The target is a bacterial protein containing a thioredoxin-like fold domain.

Target sequence: MSLNIGNDDHVRGSETAPVTVLVYGDYECPYTRALELVIGQLRRRDGDSFRYVYRYFPLREIHPHAEMAAEAAEAVSALAGPDAFWRMHDALFADQYDLEPQDLERQATAAGADGRAYRKAMAARQFAARVERDVQSGTANGVEGTPSIFINDERYHGRRDEGSLREAIASYT

The binder is an 80-residue minibinder.

Starting sequence: SRERREYRRRRAILALLVSLAKEFGGDVEAMLPDLSRLPDFPDQPRFIFRSLAEEAFRKAGIELTEEDLALLERRYFEDR

Modelled complex:
């Protein structure tokens, strides 16, 4: 309903695309990883038809590494910019079974973050509040699990395969 | 919680698959009888099990063919 997408949201794809696809996700969630693969396919075929927004929703009671993975992605964004954020984001899902602190640092530096600055930010939990803000926004919009998909401010409850999502996106044009 | 138990089952399946892949040198047909030792998780979506098997073989340093992956998947779910 009220997503309130702002300048500090993580946006990928055309800023002028007619459709916004927003996902609340968890870096340790296998269903979010499966959706990310589908989104990647859609972006390769018709990436100008939608912009993609990712928000953090770590399932803290289930996934022991999800919170810190989200904070690590935010740290990379802050230290190395939006392109580095998306490199880190993709790497975290690709290597989803290895999200220990040393794995997160390796991926963060490979994505372009300065290692010392990264370690300092993570030790201070500098980005915990930003991750919590995303969680609270998801909760306010009825998110209870991951992935949760919104298309142009409407909650999407349909099938998450490529064909179904493509059809849903096309219906807003 | 139920969700936490399911998470632990997936991690246990991964760990044992890594061990079996190393023990049998990636000979999936030789591994099939030992798949009964994996934790029962018949309600797990098949694509998640396939992802666990792919990761296990990657961790073992062994190539996994689609044919062998299909055998692992079929044996795990058909016996449960």
């Amino acid at each position: 309903m009220s997503l309130n997408i702002g300048n500090d949201d993580h946006v990928r794809g055309s800023e002028t695309a007619p459709v916004t696809v927003l996902v609340y996700g968890d870096y340790e969630c296998p269903y979010t990883r499966a959706l990310e693969l589908v989104i990647g396919q859609l972006r390769r075929r018709d990436g100008d038809s939608f912009r993609y927004v990712y928000r953090y929703f770590p399932l803290r009671e289930i996934h022991p590494h999800a919170e810190m993975a989200a904070e690590a992605a935010e740290a990379v964004s802050a230290l190395a910019g939006p392109d580095a954020f998306w490199r880190m984001h993709d790497a975290l899902f690709a290597d989803q079974y290895d999200l220990e602190p040393q794995d997160l640092e390796r991926q963060a530096t490979a994505a372009g973050a300065d290692g010392r600055a990264y370690r300092k930010a993570m030790a201070a939990r500098q980005f915990a509040a930003r991750v919590e803000r995303d969680v609270q926004s998801g909760t306010a919009n009825g998110v209870e699990g991951t992935p949760s998909i919104f298309i142009n401010d409407e909650r999407y409850h349909g099938r998450r395969d490529e064909g179904s999502l493509r059809e849903a996106i096309a219906s807003y044009t | 919680s139920r969700e936490r138990r399911e998470y632990r089952r997936r991690r246990a399946i991964l760990a044992l698959l890594v061990s079996l892949a190393k023990e049998f040198g990636g000979d999936v047909e030789a591994m099939l009888p030992d798949l009964s030792r994996l934790p029962d998780f018949p309600d797990q979506p098949r694509f998640i099990f396939r992802s666990l098997a792919e990761e296990a073989f990657r961790k073992a340093g062994i190539e996994l063919t689609e044919e062998d992956l299909a055998l692992l998947e079929r044996r795990y779910f058909e016996d449960r």

The site spans three neighbouring patches of the target: Glu28 with the helical residues Pro30, Tyr31, Arg33 and Ala34; a loop from Glu61 to Pro64; and a loop where Asp95 and Asp98 flank Tyr97. The starting binder met this surface with helices 1 and 3 and one loop residue. All structures and shifts in binding described here were computed, not measured.

## Trial 1: Position 51

The first change was serine 51 to aspartate, in binder helix 3, where the serine hydrogen-bonded to the target's Tyr97. The variant ranked better and became the best design so far. Asp51 traded that bond for a salt bridge with target Arg33, suggesting that a charge pair was worth more here than the hydroxyl's contact.

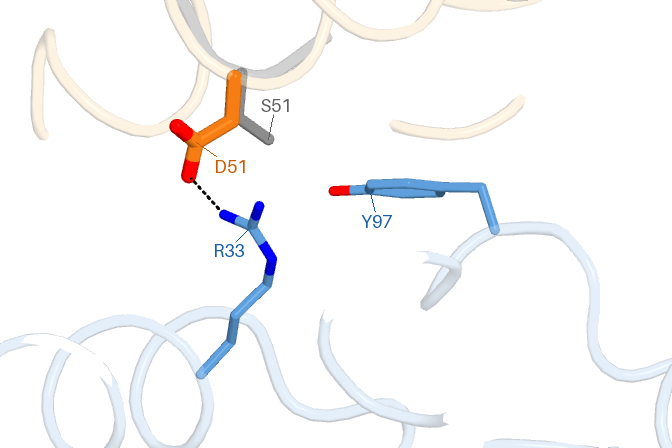
Serine 51 to aspartate, with the old side chain in gray, the new one in orange, and target Arg33 and Tyr97 in blue. Here and below, any dashes link polar atoms that lie close in one sampled model; the text follows the consensus of the predictions, so the two can differ.

## Trial 2: Positions 4 and 58

Arginine 4 to valine, in helix 1, was paired with arginine 58 to glutamate, in helix 3. Arg4 only grazed target Glu61 and Ile62, whereas Arg58 formed salt bridges with target Asp95 and Asp98. The pair ranked far worse, and no reliable binding arrangement emerged. Glutamate facing two aspartates probably caused repulsion, although the valine may have contributed.

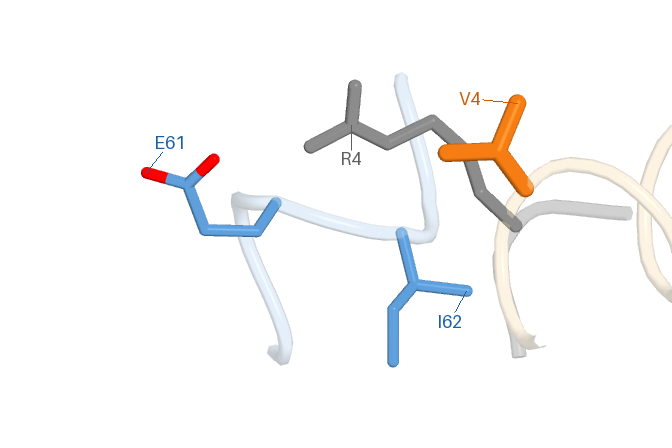
Arginine 4 to valine, overlaid on the earlier pose beside target Glu61 and Ile62.

## Trial 3: Position 3

Changing glutamate 3 to glycine removed a helix 1 side chain that rested against target Ile62. This was predicted to impair binding severely. The binder could not be placed with confidence, perhaps because glycine both gave up that contact and loosened the helix.

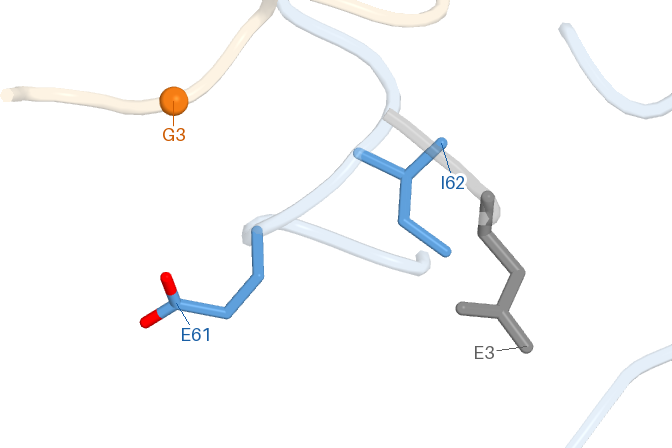
Glutamate 3 to glycine, overlaid on the earlier pose beside target Glu61 and Ile62.

## Trial 4: Positions 7 and 58

Tyrosine 7 to aspartate came with arginine 58 to tyrosine. From helix 1, Tyr7 hydrogen-bonded to target Glu28 and lay against Glu28, His63 and Pro64, while Arg58 paired with target Asp95 and Asp98. The result ranked far worse, with no dependable pose. An acid near Glu28, the missing ring or the lost salt bridges could each have been responsible.

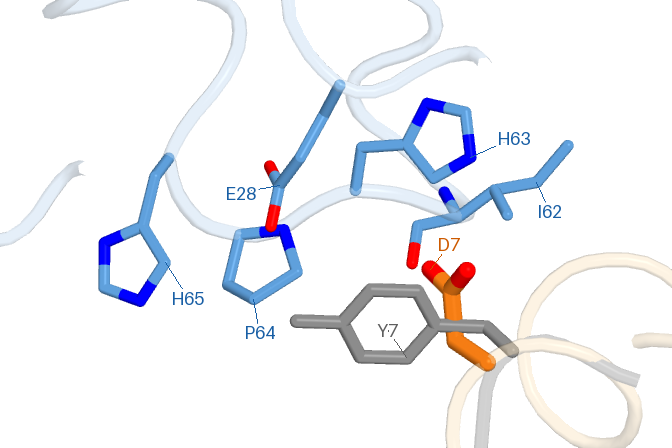
Tyrosine 7 to aspartate, overlaid on the earlier pose near target Glu28, His63 and Pro64.

## Trial 5: Positions 11 and 48

This trial combined arginine 11 to valine with isoleucine 48 to valine. Arg11, in helix 1, hydrogen-bonded to the backbone of target Tyr97, and Ile48, in helix 3, sat against target Pro30 and Tyr31. Predicted binding fell sharply, leaving the binder's placement uncertain. Valine may have been too short at either position.

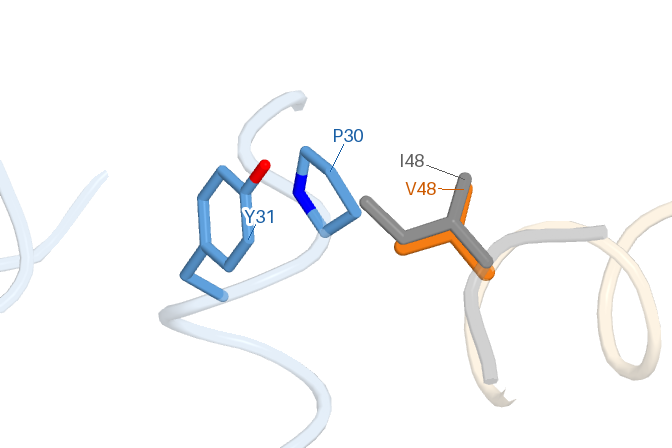
Isoleucine 48 to valine, with target Pro30 and Tyr31.

## Trial 6: Position 52

Leucine 52 to phenylalanine enlarged a helix 3 residue in contact with target Tyr97. It ranked far worse. There was no trustworthy complex to inspect, but the rigid ring plausibly needed more room than this spot offered.

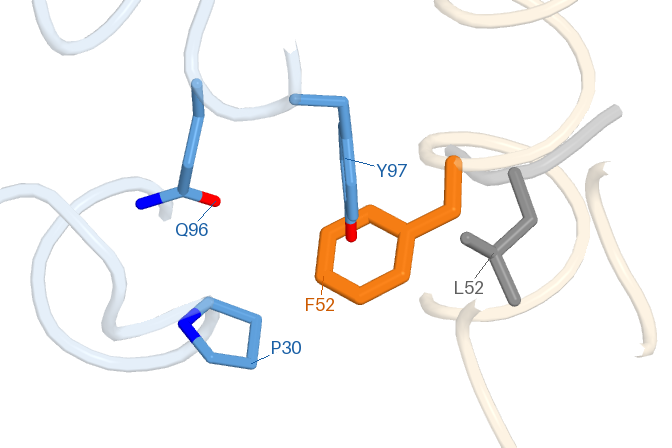
Leucine 52 to phenylalanine, overlaid on the earlier pose near target Pro30, Gln96 and Tyr97.

## Trial 7: Positions 14 and 55

Leucine 14 to glutamate, in helix 1, accompanied glutamate 55 to asparagine, in helix 3. Both original residues touched target Tyr97, and Glu55 also lay near the like-charged target Asp98. Together the changes were predicted to impair binding greatly, and the pose was unresolved. The cost of putting a charge in leucine's place may have outweighed any relief of repulsion at position 55.

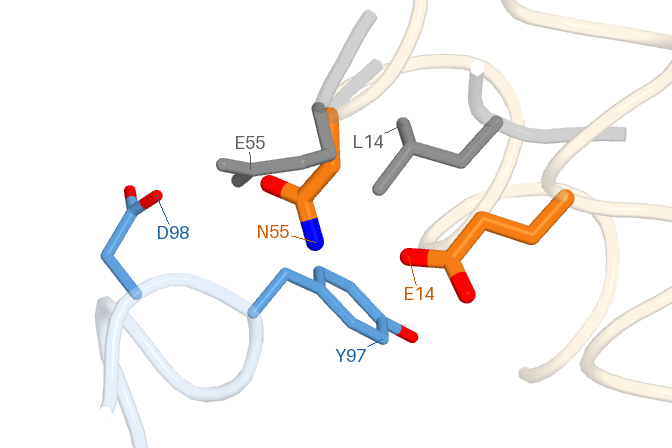
Leucine 14 to glutamate and glutamate 55 to asparagine, with target Tyr97 and Asp98.

## Trial 8: Position 45

Proline 45 to leucine altered the binder loop where it leaned on target Tyr31. This variant ranked far worse and had no convincing placement. Proline restricts the backbone, so it may have held the loop in a shape that suited the site.

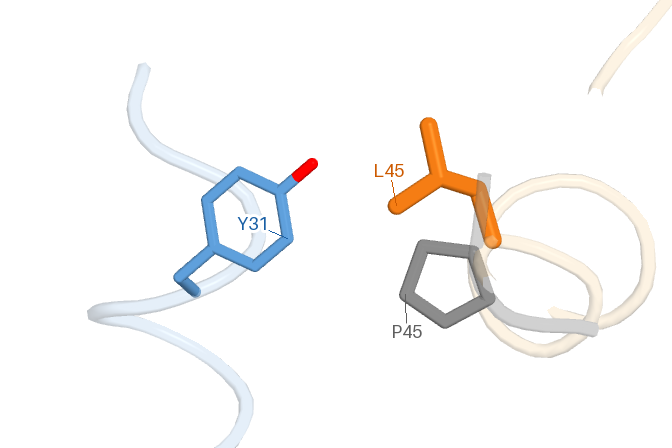
Proline 45 to leucine, with target Tyr31.

## Trial 9: Positions 52 and 55

Leucine 52 to isoleucine was combined with glutamate 55 to histidine. Both old side chains met target Tyr97 from helix 3, with the glutamate close to target Asp98. The combination ranked far better, and both changes joined Asp51 in the best design so far.

Ile52 kept the Tyr97 contact, while His55 lay against target Asp95 and Tyr97 and hydrogen-bonded to Asp98. The binder's Arg58 lost its salt bridge to Asp98. Replacing repulsion with a hydrogen bond is a plausible explanation for the gain, but the contributions of the two changes could not be separated.

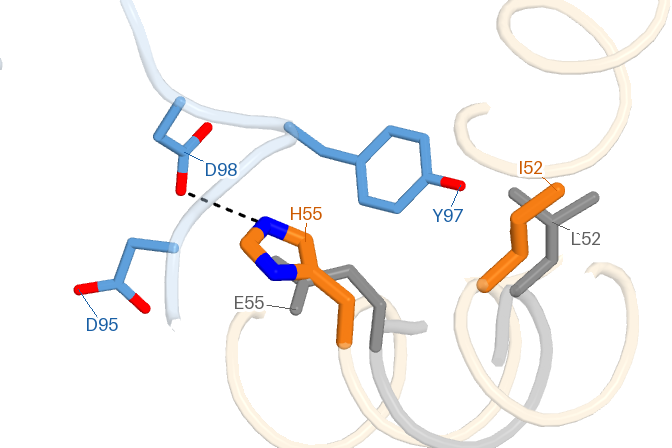
Leucine 52 to isoleucine and glutamate 55 to histidine, with target Asp95, Tyr97 and Asp98.

## Trial 10: Positions 3 and 48

Next came glutamate 3 to phenylalanine and isoleucine 48 to alanine. Glu3 had touched target Ile62, and Ile48 had covered target Pro30 and Tyr31. The design ranked far worse, without a reliable pose. Alanine probably left a hydrophobic gap, though the bulky ring at position 3 could also have mattered.

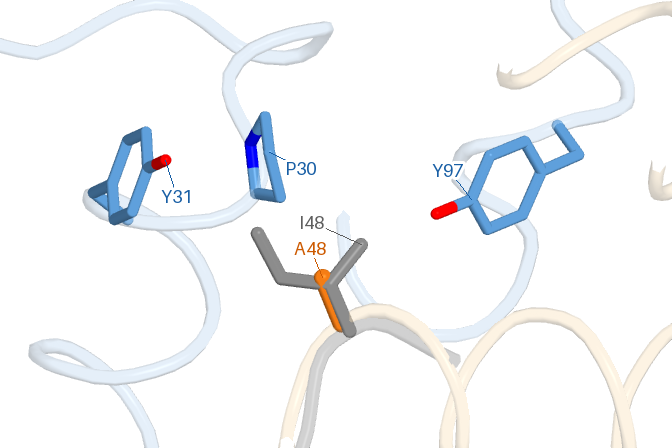
Isoleucine 48 to alanine, with target Pro30, Tyr31 and Tyr97.

## Trial 11: Position 47

Phenylalanine 47 to glutamine replaced a helix 3 ring that nestled against target Tyr31 and Ala34. A large loss of binding was predicted. Gln47 made no lasting contact with the target, suggesting that a flexible polar side chain was a poor match for this largely nonpolar patch.

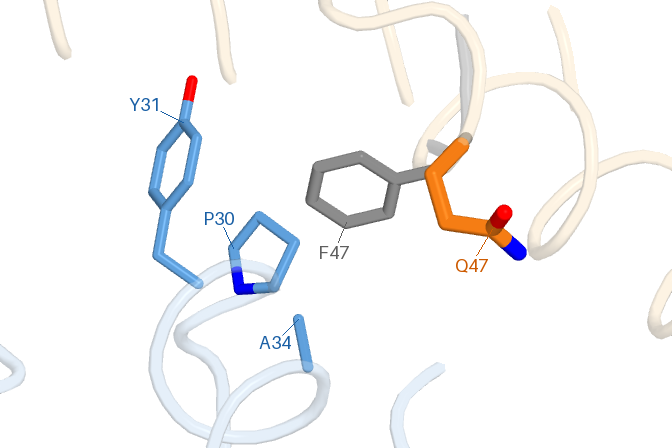
Phenylalanine 47 to glutamine, with target Pro30, Tyr31 and Ala34.

## Trial 12: Positions 7 and 55

Tyrosine 7 to leucine was tried with histidine 55 to asparagine. Tyr7 had engaged target Glu28, His63 and Pro64, and His55 had contacted target Asp95, Tyr97 and Asp98. The variant ranked far worse, and its interface could not be defined. Leucine cannot supply tyrosine's hydrogen bond, and asparagine offers less surface than histidine, so either might have hurt.

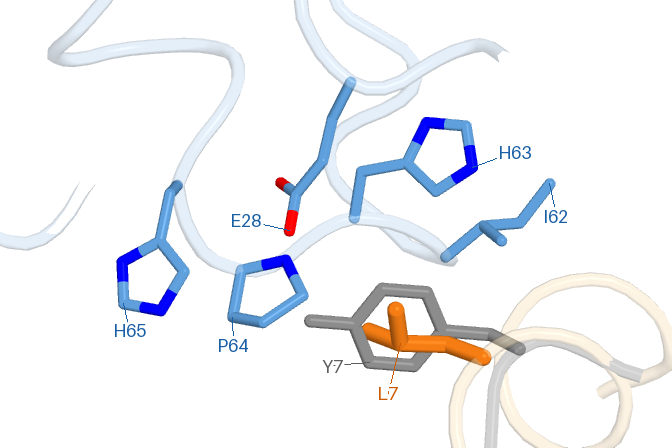
Tyrosine 7 to leucine, overlaid on the earlier pose near target Glu28, His63 and Pro64.

## Trial 13: Position 52

Isoleucine 52 to phenylalanine put a ring where the branched side chain met target Tyr97. It was predicted to impair binding heavily, and no credible pose was found. Phenylalanine had now fared poorly in two backgrounds, which strengthened the case for limited space here.

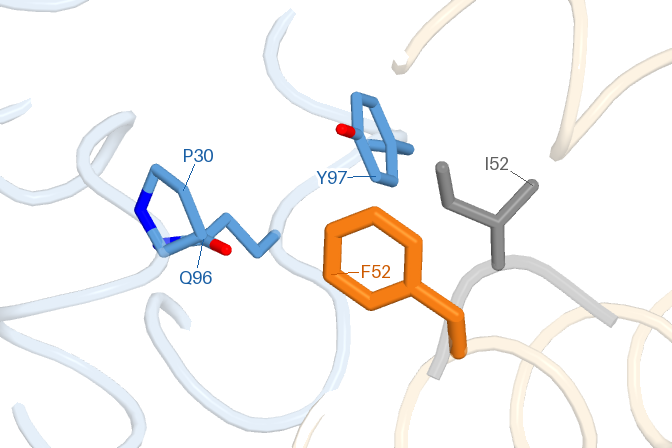
Isoleucine 52 to phenylalanine, with target Pro30, Gln96 and Tyr97.

## Trial 14: Position 11

Arginine 11 to threonine shortened the helix 1 residue that hydrogen-bonded to the backbone of target Tyr97. This single change ranked far worse. Thr11 held no consistent contact with the target, presumably because it lacked arginine's reach.

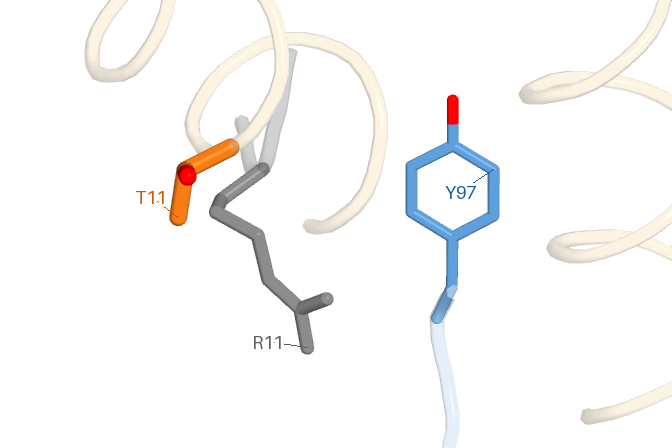
Arginine 11 to threonine, with target Tyr97.

## Trial 15: Positions 4 and 47

Arginine 4 to asparagine went with phenylalanine 47 to glycine. In the best design so far, Arg4 made a salt bridge to target Glu61 and a hydrogen bond to its backbone, while Phe47 covered target Tyr31 and Ala34. The pair ranked far worse. Asn4 merely brushed target Glu61 and Ile62, and Gly47 kept no stable contact. Given trial 11, losing the ring probably explained at least part of the drop.

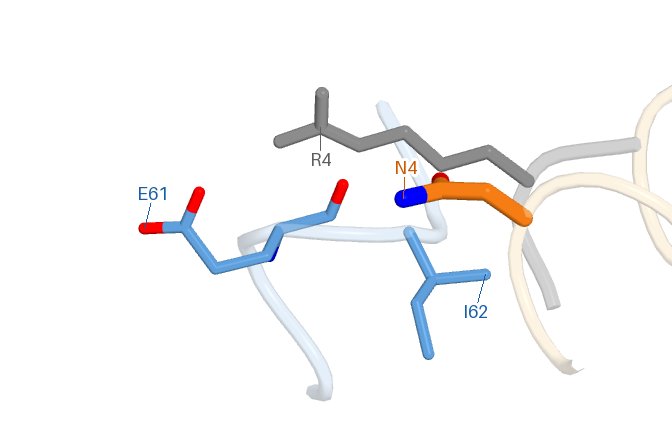
Arginine 4 to asparagine, with target Glu61 and Ile62.

## Trial 16: Positions 45 and 55

Here the changes were proline 45 to leucine and histidine 55 to glutamate. Pro45 had rested on target Tyr31, and His55 had touched target Asp95 and Tyr97 while bonding to Asp98. Binding was predicted to suffer greatly, and the pose was uncertain. The leucine had already been costly alone, and glutamate likely restored the repulsion with the acidic loop.

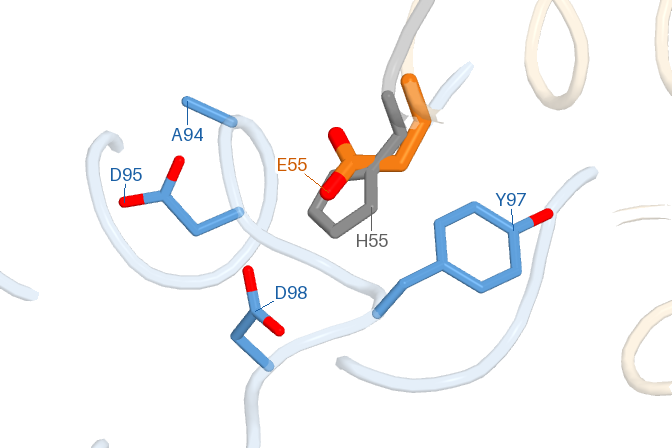
Histidine 55 to glutamate, with target Ala94, Asp95, Tyr97 and Asp98.

## Trial 17: Position 45

Proline 45 to aspartate placed an acid at the loop position touching target Tyr31. It ranked worse and was not kept. Asp45 still lay against Tyr31 and even added a hydrogen bond to it, so the contacts did not explain the decline. As with leucine, the loss of proline's rigidity may have been the cause.

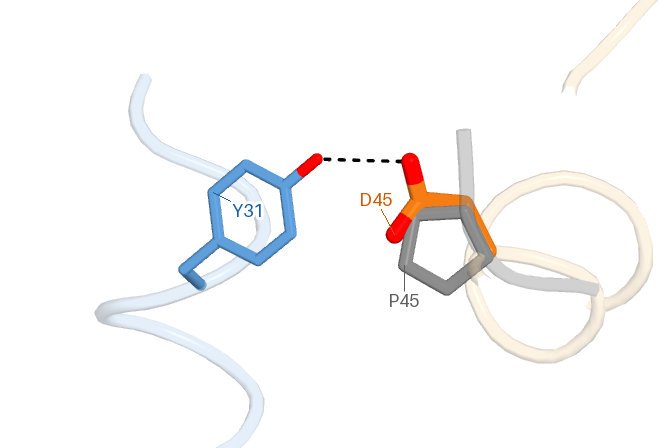
Proline 45 to aspartate, with target Tyr31.

## What the target wants from a binder

The best design overall came from trial 9. It carried serine 51 to aspartate, leucine 52 to isoleucine and glutamate 55 to histidine, ranked far better than the start, and had a confidently predicted interface.

Final sequence: SRERREYRRRRAILALLVSLAKEFGGDVEAMLPDLSRLPDFPDQPRFIFRDIAEHAFRKAGIELTEEDLALLERRYFEDR

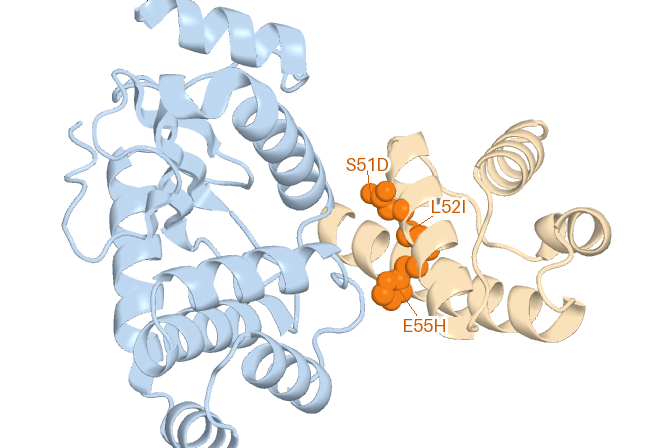
The final complex, with the target in pale blue, the binder in pale orange and side chains that differ from the start as orange spheres.

The predictions favor a closely fitted hydrophobic centre. The binder's Pro45, Phe47 and Ile48 covered the target's Pro30, Tyr31 and Ala34 patch, while its Leu14 and Ile52 met target Tyr97. On binder helix 1, they favor a long hydrogen-bond donor at position 11 and the retention of Glu3 against target Ile62. Tyr7, bonded to target Glu28, and Arg4, paired with target Glu61, also appeared useful, although these two, like Leu14, Ile48 and Arg58, were only changed alongside other residues.

Around that centre, the predictions favor complementary charge and hydrogen bonding: an acid at binder position 51 for target Arg33, and His55, Arg58 and Lys59 facing the target's Asp95 and Asp98. They argue against acids opposite that loop, phenylalanine at position 52, glycine at position 3, replacing Pro45, and trading the ring at 47 or the arginine at 11 for something smaller.